# Side-chain choices in a minibinder against a PadR-family protein

A tryptophan on one of the target's strands was the landmark of this site, with a proline-bearing loop and a helical patch making up most of the rest. The target was a transcription regulator PadR N-terminal domain-containing protein from Bacteroidota, and the binder was a three-helix miniprotein of 64 residues.

Target sequence: MENSADNVRSQMRKGVLEYCILSILARKEAYASSILDDLKSANMIVVEGTLYPLLIRQKNQGLLSYRWEESTQGPPRKYYCITEKGRQQLREMDQAWQEIVETIETIKQ

Starting binder sequence: MTKTERAELIGEQLRIAYRAGDNAAVRKLADQADLVVMEAGKYSEEAMKEMAELVDELMSRAFQ

Predicted structure:
């Protein structure tokens, strides 16, 4: 029988990362490195190899976009921003998160 | 040419463009790499993740 606890952790962590990314981009436009720094500051340490596929997926879903930023000190870099569809998704995620918190608090009473 | 071979070629071309200071080529090649990742995703989420990890590694090495 498969270890379903590992699967649950994987599913919860994946959805939390996507929620975090949109939350960061709702506050500011950012490079991927800045997103990694913000996640680290919040004790969610991920490597860029984990972040990049999430950014591609969210762009494909229309939740974020990017523009190229030129640099005199390195390669041009993607500068990500949230879209209006992304802001709508984030509002739904905020609501879903509050429901989860309330549910857990009720059960733990 | 396989998607893996395309990604590896893009990585090689990306390093050449970056070393030459050709930022327009860098942008174009990086966008092409994203397309390879998206094309892999047409088959499965696992394929997309695996290709994205490869592309991320190749791009990181190209800019060192």
């Amino acid at each position: 029988m498969e270890n379903s606890a590992d699967n649950v952790r994987s599913q919860m962590r994946k959805g939390v990362l996507e929620y975090c990314i949109l939350s960061i981009l709702a506050r500011k436009e950012a490079y991927a490195s800045s997103i990694l720094d913000d996640l680290k500051s919040a004790n969610m340490i991920v490597v860029e190899g984990t972040l990049y596929p999430l950014l591609i997926r969210q762009k494909n879903q229309g939740l974020l976009s990017y523009r190229w930023e030129e640099s005199t000190q390195g390669p041009p870099r993607k500068y990500y921003c949230i879209t209006e569809k992304g802001r709508q998704q984030l509002r739904e995620m905020d609501q879903a998160w509050q429901e989860i918190v309330e549910t857990i608090e009720t059960i733990k009473q | 040419m396989t998607k893996t071979e395309r990604a590896e070629l893009i990585g090689e071309q990306l390093r050449i463009a970056y070393r030459a200071g050709d930022n327009a080529a860098v942008r174009k090649l990086a966008d092409q790499a994203d397309l390879v990742v998206m094309e892999a995703g047409k088959y499965s989420e696992e394929a997309m993740k695996e290709m994205a990890e490869l592309v991320d590694e190749l791009m990181s090495r190209a800019f060192q």

All structures and binding effects here were computed, not measured. At the start, binder helix 2 lay against that tryptophan, the target's Trp68, while helix 3 met the target's Tyr52 and Pro53 and helix 1 reached its loop at Gly74 and Pro75. Each round was compared with the parent sequence, meaning the best design up to that point.

## Round 1: V26A

With V26A, the binder was predicted to grip the target worse. Val26, on binder helix 2, had rested against the target's Pro76, and the variant could not be placed reliably. Alanine was probably too short to cover the proline ring. Valine stayed.

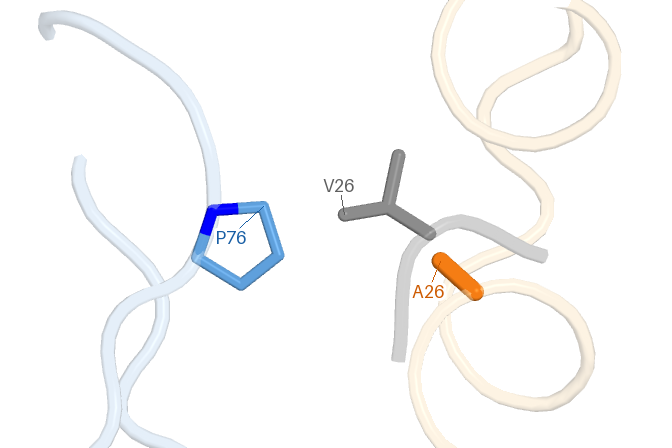
Binder mutation V26A beside target Pro76, with the old side chain gray, the new one orange and target residues blue. The close-ups each come from a single predicted structure, whose polar contacts are dashed; some don't hold up in repeat predictions, and the text doesn't count them.

## Round 2: D31W

For the D31W variant, predicted binding strength shrank sharply. Asp31, on binder helix 2, had hydrogen-bonded to the target's Tyr66. No dependable bound structure emerged, but a bulky indole plausibly crowded this polar spot. The mutation was dropped.

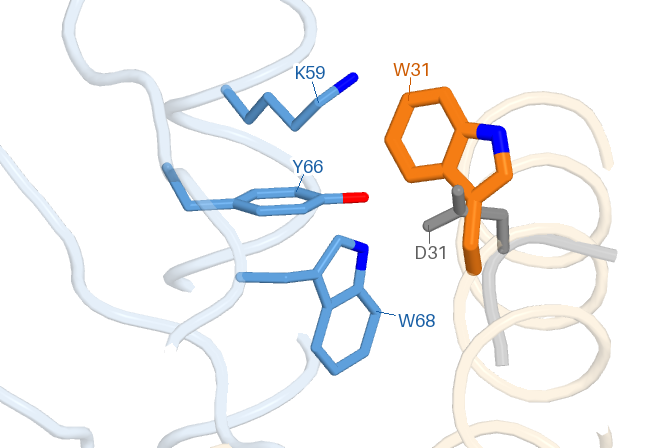
D31W laid onto the parent's pose, near target Lys59, Tyr66 and Trp68.

## Round 3: D34M and E45T

Against the parent sequence, the D34M and E45T variant was expected to bind far more weakly. On binder helix 2, Asp34 had formed a hydrogen bond with target Tyr52 and a salt bridge with target Lys78. On helix 3, Glu45 had paired with target Lys14 and Arg57. The variant's placement was uncertain, and it was discarded. Losing acids opposite basic residues probably hurt, though neither mutation could be blamed separately.

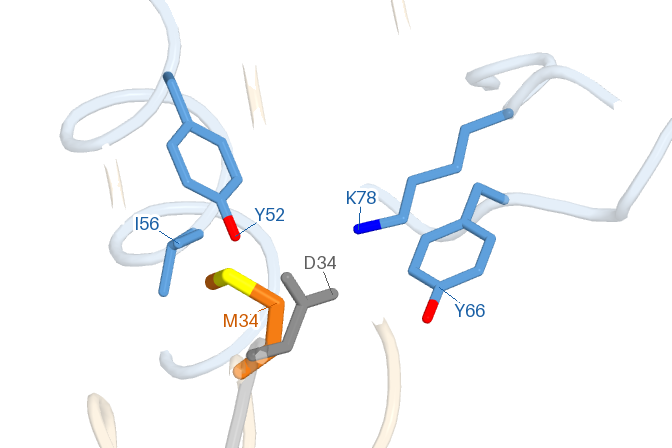
D34M laid onto the parent's pose, near target Tyr52, Ile56, Tyr66 and Lys78.

## Round 4: R27N

Modeling suggested that R27N loosened binding. Arg27, on binder helix 2, had lain against target Trp68 while forming a salt bridge with target Glu70. Short, neutral asparagine presumably could not do both jobs, although its own contacts remained unclear. Arginine was retained.

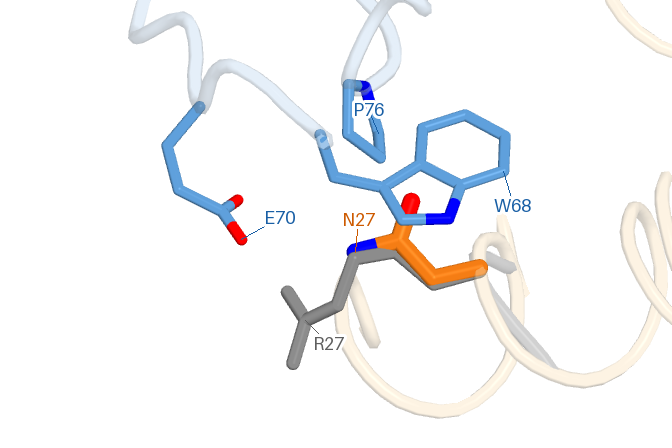
R27N laid onto the parent's pose, near target Trp68, Glu70 and Pro76.

## Round 5: A30M

With A30M, the binder was predicted to grip the target far better. Both alanine and methionine at this helix 2 position touched target Trp68, but the longer, flexible side chain likely covered the indole more fully. Although binder Glu45 lost its salt bridge to target Lys14, this variant became the parent sequence.

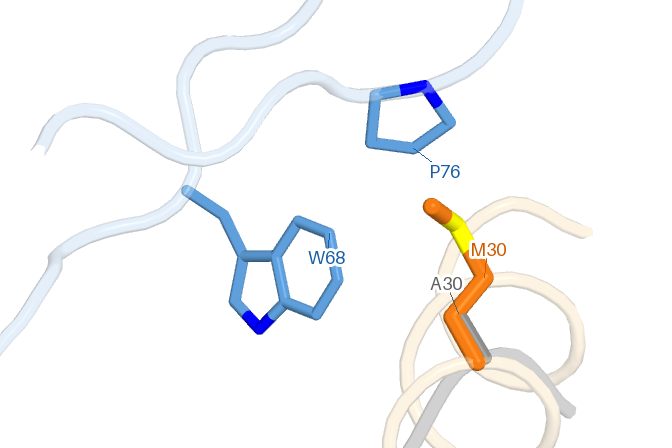
A30M beside target Trp68 and Pro76.

## Round 6: M48L

For the M48L variant, computed binding strength fell steeply. Met48, on binder helix 3, had nestled against the target's Pro53, Ile56 and Arg57, whereas leucine yielded no trustworthy arrangement. Both residues are hydrophobic, so the likely problem was leucine's shorter, branched shape. Methionine stayed.

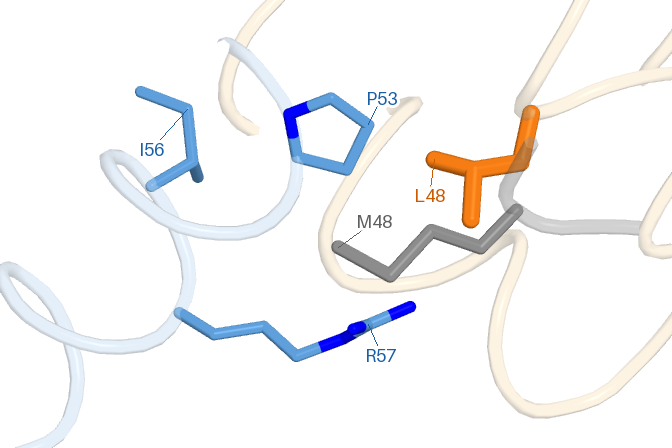
M48L beside target Pro53, Ile56 and Arg57.

## Round 7: Y18K

Compared with the parent sequence, Y18K was expected to bind much more weakly. Tyr18, on binder helix 1, had covered target Gly74 and Pro75, while lysine found no lasting partner. Target Pro76 also gained contact with binder Met30 and lost it with binder Asn23. A flexible, charged chain seemed poorly suited to this uncharged stretch of loop, and it was not kept.

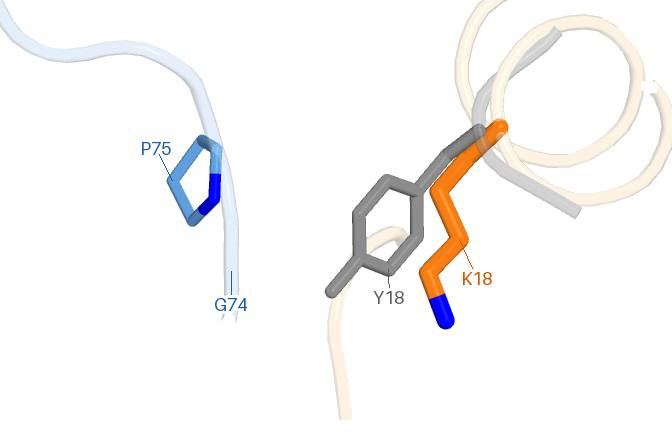
Y18K beside target Gly74 and Pro75.

## Round 8: Y18T

The modeled complex suggested that Y18T greatly loosened binding. Threonine kept no stable hold on the target where tyrosine had met its Gly74 and Pro75. Since threonine is neutral, this pointed to the missing ring, more than lysine's charge, as the shared problem. Tyrosine remained.

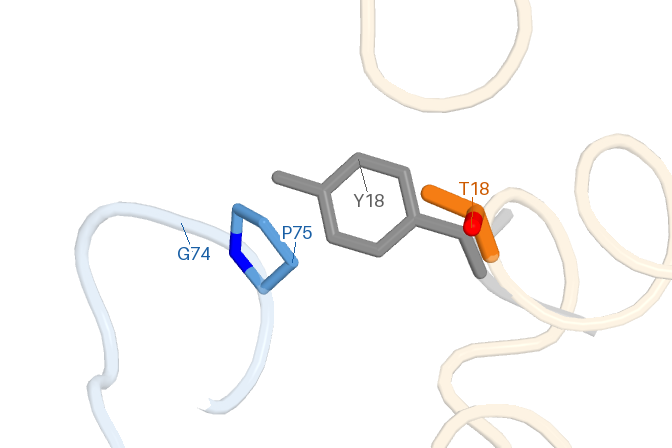
Y18T beside target Gly74 and Pro75.

## Round 9: Y18M

With Y18M, the predicted grip was worse. Methionine still reached target Pro75 but not Gly74, and binder Asn23 lost touch with target Pro76. The penalty was milder than for lysine or threonine, suggesting that a long nonpolar chain partly stood in for the ring. The parent sequence was unchanged.

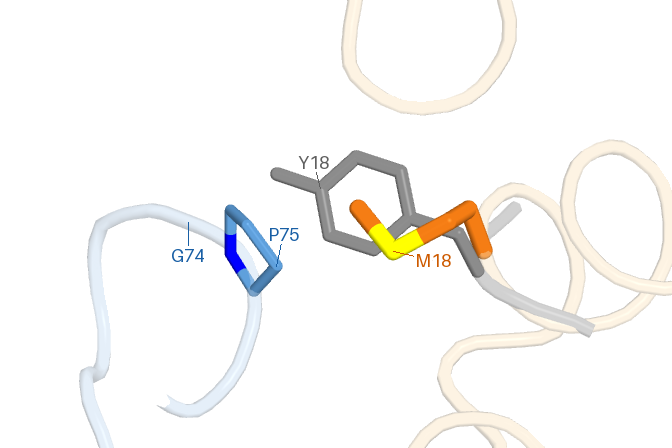
Y18M beside target Gly74 and Pro75.

## Round 10: K49F

For the K49F variant, predicted binding strength grew. Lys49, on binder helix 3, had made no consistent target contact, whereas phenylalanine settled against the target's Thr50, Pro53 and Leu54. The ring apparently covered a largely nonpolar patch that lysine had left open. Binder Glu45 also regained its salt bridge with target Lys14. K49F was carried forward.

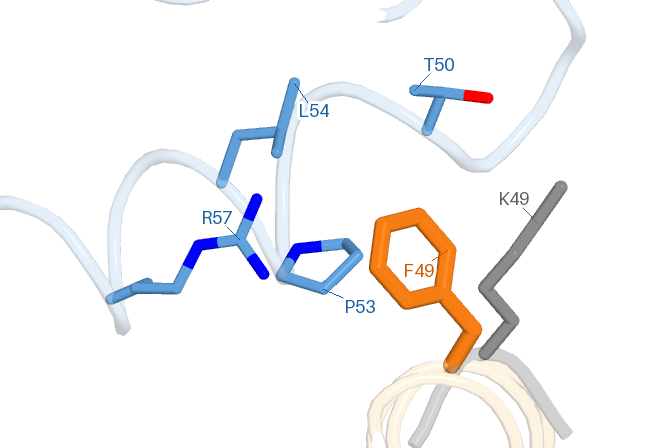
K49F beside target Thr50, Pro53, Leu54 and Arg57.

## Round 11: M38H and D56L

Against the parent sequence, the M38H and D56L variant was computed to bind tighter. On binder helix 2, Met38 had touched target Ile56 and Asn60, and histidine kept only the latter. On binder helix 3, Asp56 had lacked a steady partner in the parent, while leucine lay against target Glu48 and Tyr52. The bridge from binder Glu45 to target Lys14 disappeared again.

Replacing an acid near a target glutamate with a nonpolar side chain was a plausible benefit, but this round could not separate the mutations. Both were kept.

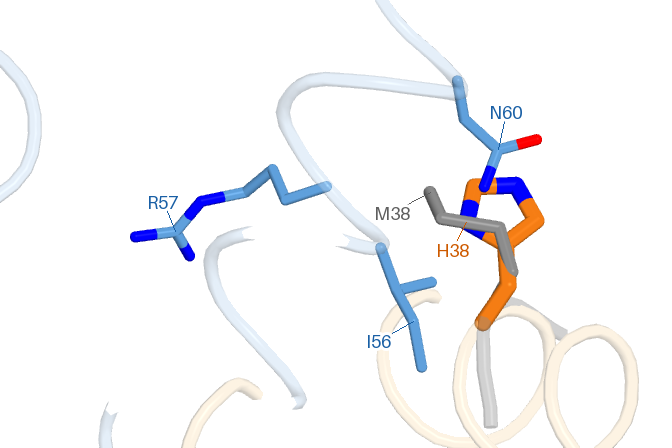
M38H beside target Ile56, Arg57 and Asn60.

## Round 12: M30D and A52L

Modeling indicated that M30D with A52L loosened binding severely. Binder Met30 had contacted target Trp68, and binder Ala52, on helix 3, had sat against target Tyr52 and Pro53. With no reliable structure for the variant, a charge against the indole, crowding by leucine, or both could have been responsible. Neither mutation was adopted.

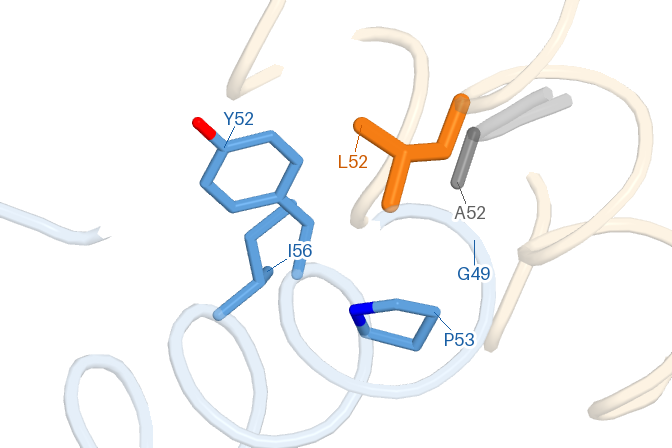
A52L beside target Gly49, Tyr52, Pro53 and Ile56.

## Round 13: D31E and L56V

With D31E and L56V, the binder was expected to grip about as well as before. In this parent, binder Asp31 had hydrogen-bonded to target Tyr66, touched target Trp68 and paired with target Lys78. Glutamate engaged only Trp68, through packing and a hydrogen bond. Binder Val56 preserved leucine's contacts with target Glu48 and Tyr52. Both conservative changes seemed tolerated, unless their effects canceled, and the parent sequence stood.

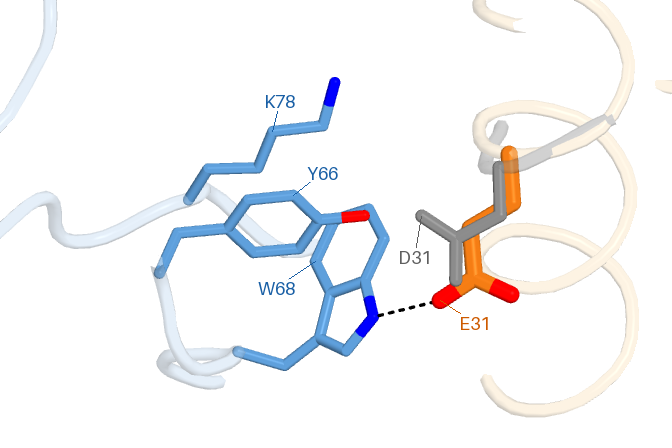
D31E beside target Tyr66, Trp68 and Lys78.

## Round 14: Y18I and D34W

For the Y18I and D34W variant, predicted binding strength dropped heavily. The pair removed the binder's ring from target Gly74 and Pro75, along with an aspartate that had bonded to target Tyr52 and Lys78 and packed against target Tyr52 and Ile56. The variant could not be positioned with confidence, and either loss might have explained the result. It was set aside.

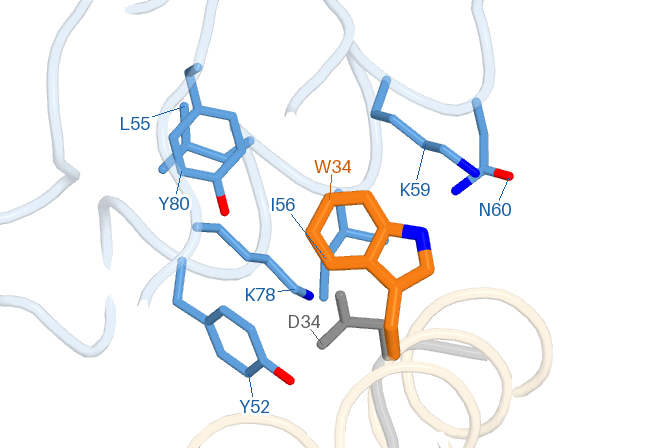
D34W laid onto the parent's pose, near target residues including Tyr52, Ile56 and Lys78.

## Round 15: D31Q

The D31Q variant and the parent sequence were predicted to bind about equally. Glutamine stayed against target Trp68 but gave up aspartate's bonds to target Tyr66 and Lys78. Those bonds therefore seemed to add little net benefit, which supported bulk as the trouble with tryptophan in round 2. Aspartate was retained.

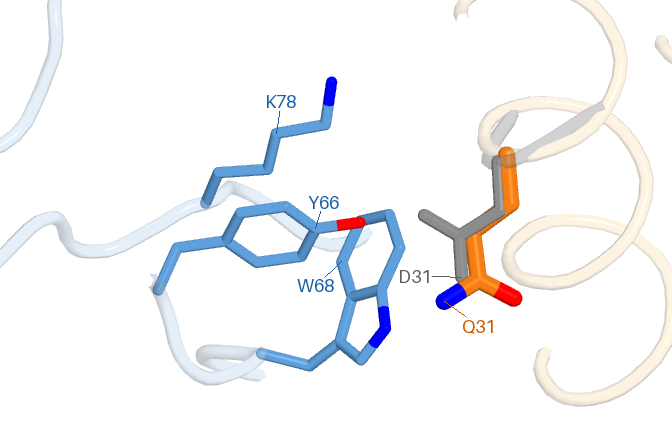
D31Q beside target Tyr66, Trp68 and Lys78.

## Round 16: H38Q

The modeled complex suggested that H38Q left binding essentially unchanged. Glutamine touched target Asn60, as histidine had, and added a hydrogen bond to it, while binder Asp31 lost contact with target Trp68. The new bond may simply have replaced one to water. Histidine stayed.

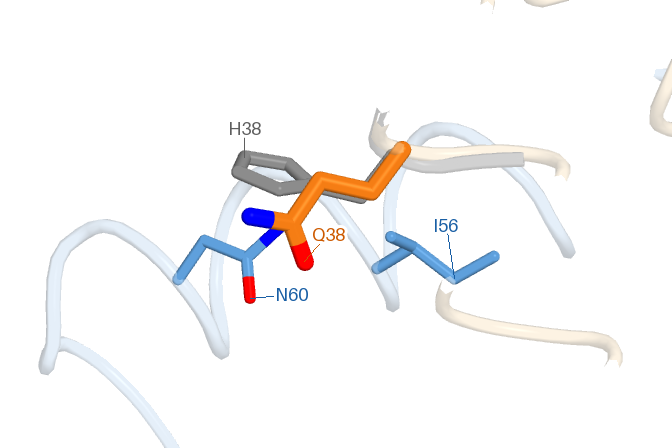
H38Q beside target Ile56 and Asn60.

## The design with A30M, M38H, K49F and D56L

The best design overall came from round 11. It was predicted to bind far better than the starting sequence, and its interface was modeled with confidence.

Final binder sequence: MTKTERAELIGEQLRIAYRAGDNAAVRKLMDQADLVVHEAGKYSEEAMFEMAELVLELMSRAFQ

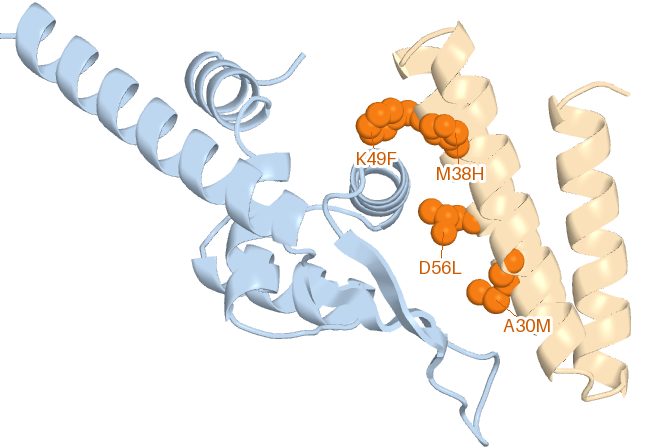
The whole final complex, with the target pale blue, the binder pale orange and side chains that differ from the start as orange spheres.

## What this target wanted from a binder

Along the target's strands and loop, the predictions favored a long nonpolar side chain at binder position 30 against target Trp68, with binder Arg27 spanning that ring and target Glu70. They also favored the binder's Tyr18 and Val26 over the loop prolines.

On the target's helical patch, they favored hydrophobic coverage by the binder's unbranched Met48 and aromatic Phe49. Evidence from paired mutations, and so less certain, supported a small residue at binder position 52, leucine or valine at 56, and acids at 34 and 45 facing target Lys78 and Arg57. Binder positions 31 and 38 accepted more than one polar side chain.

The predictions argued against shortening binder residues 26 or 27, replacing the ring at 18, putting leucine at 48 or placing tryptophan at 31. More tentatively, they disfavored an acid at 30, added bulk at 52 and the loss of the acids at 34 and 45.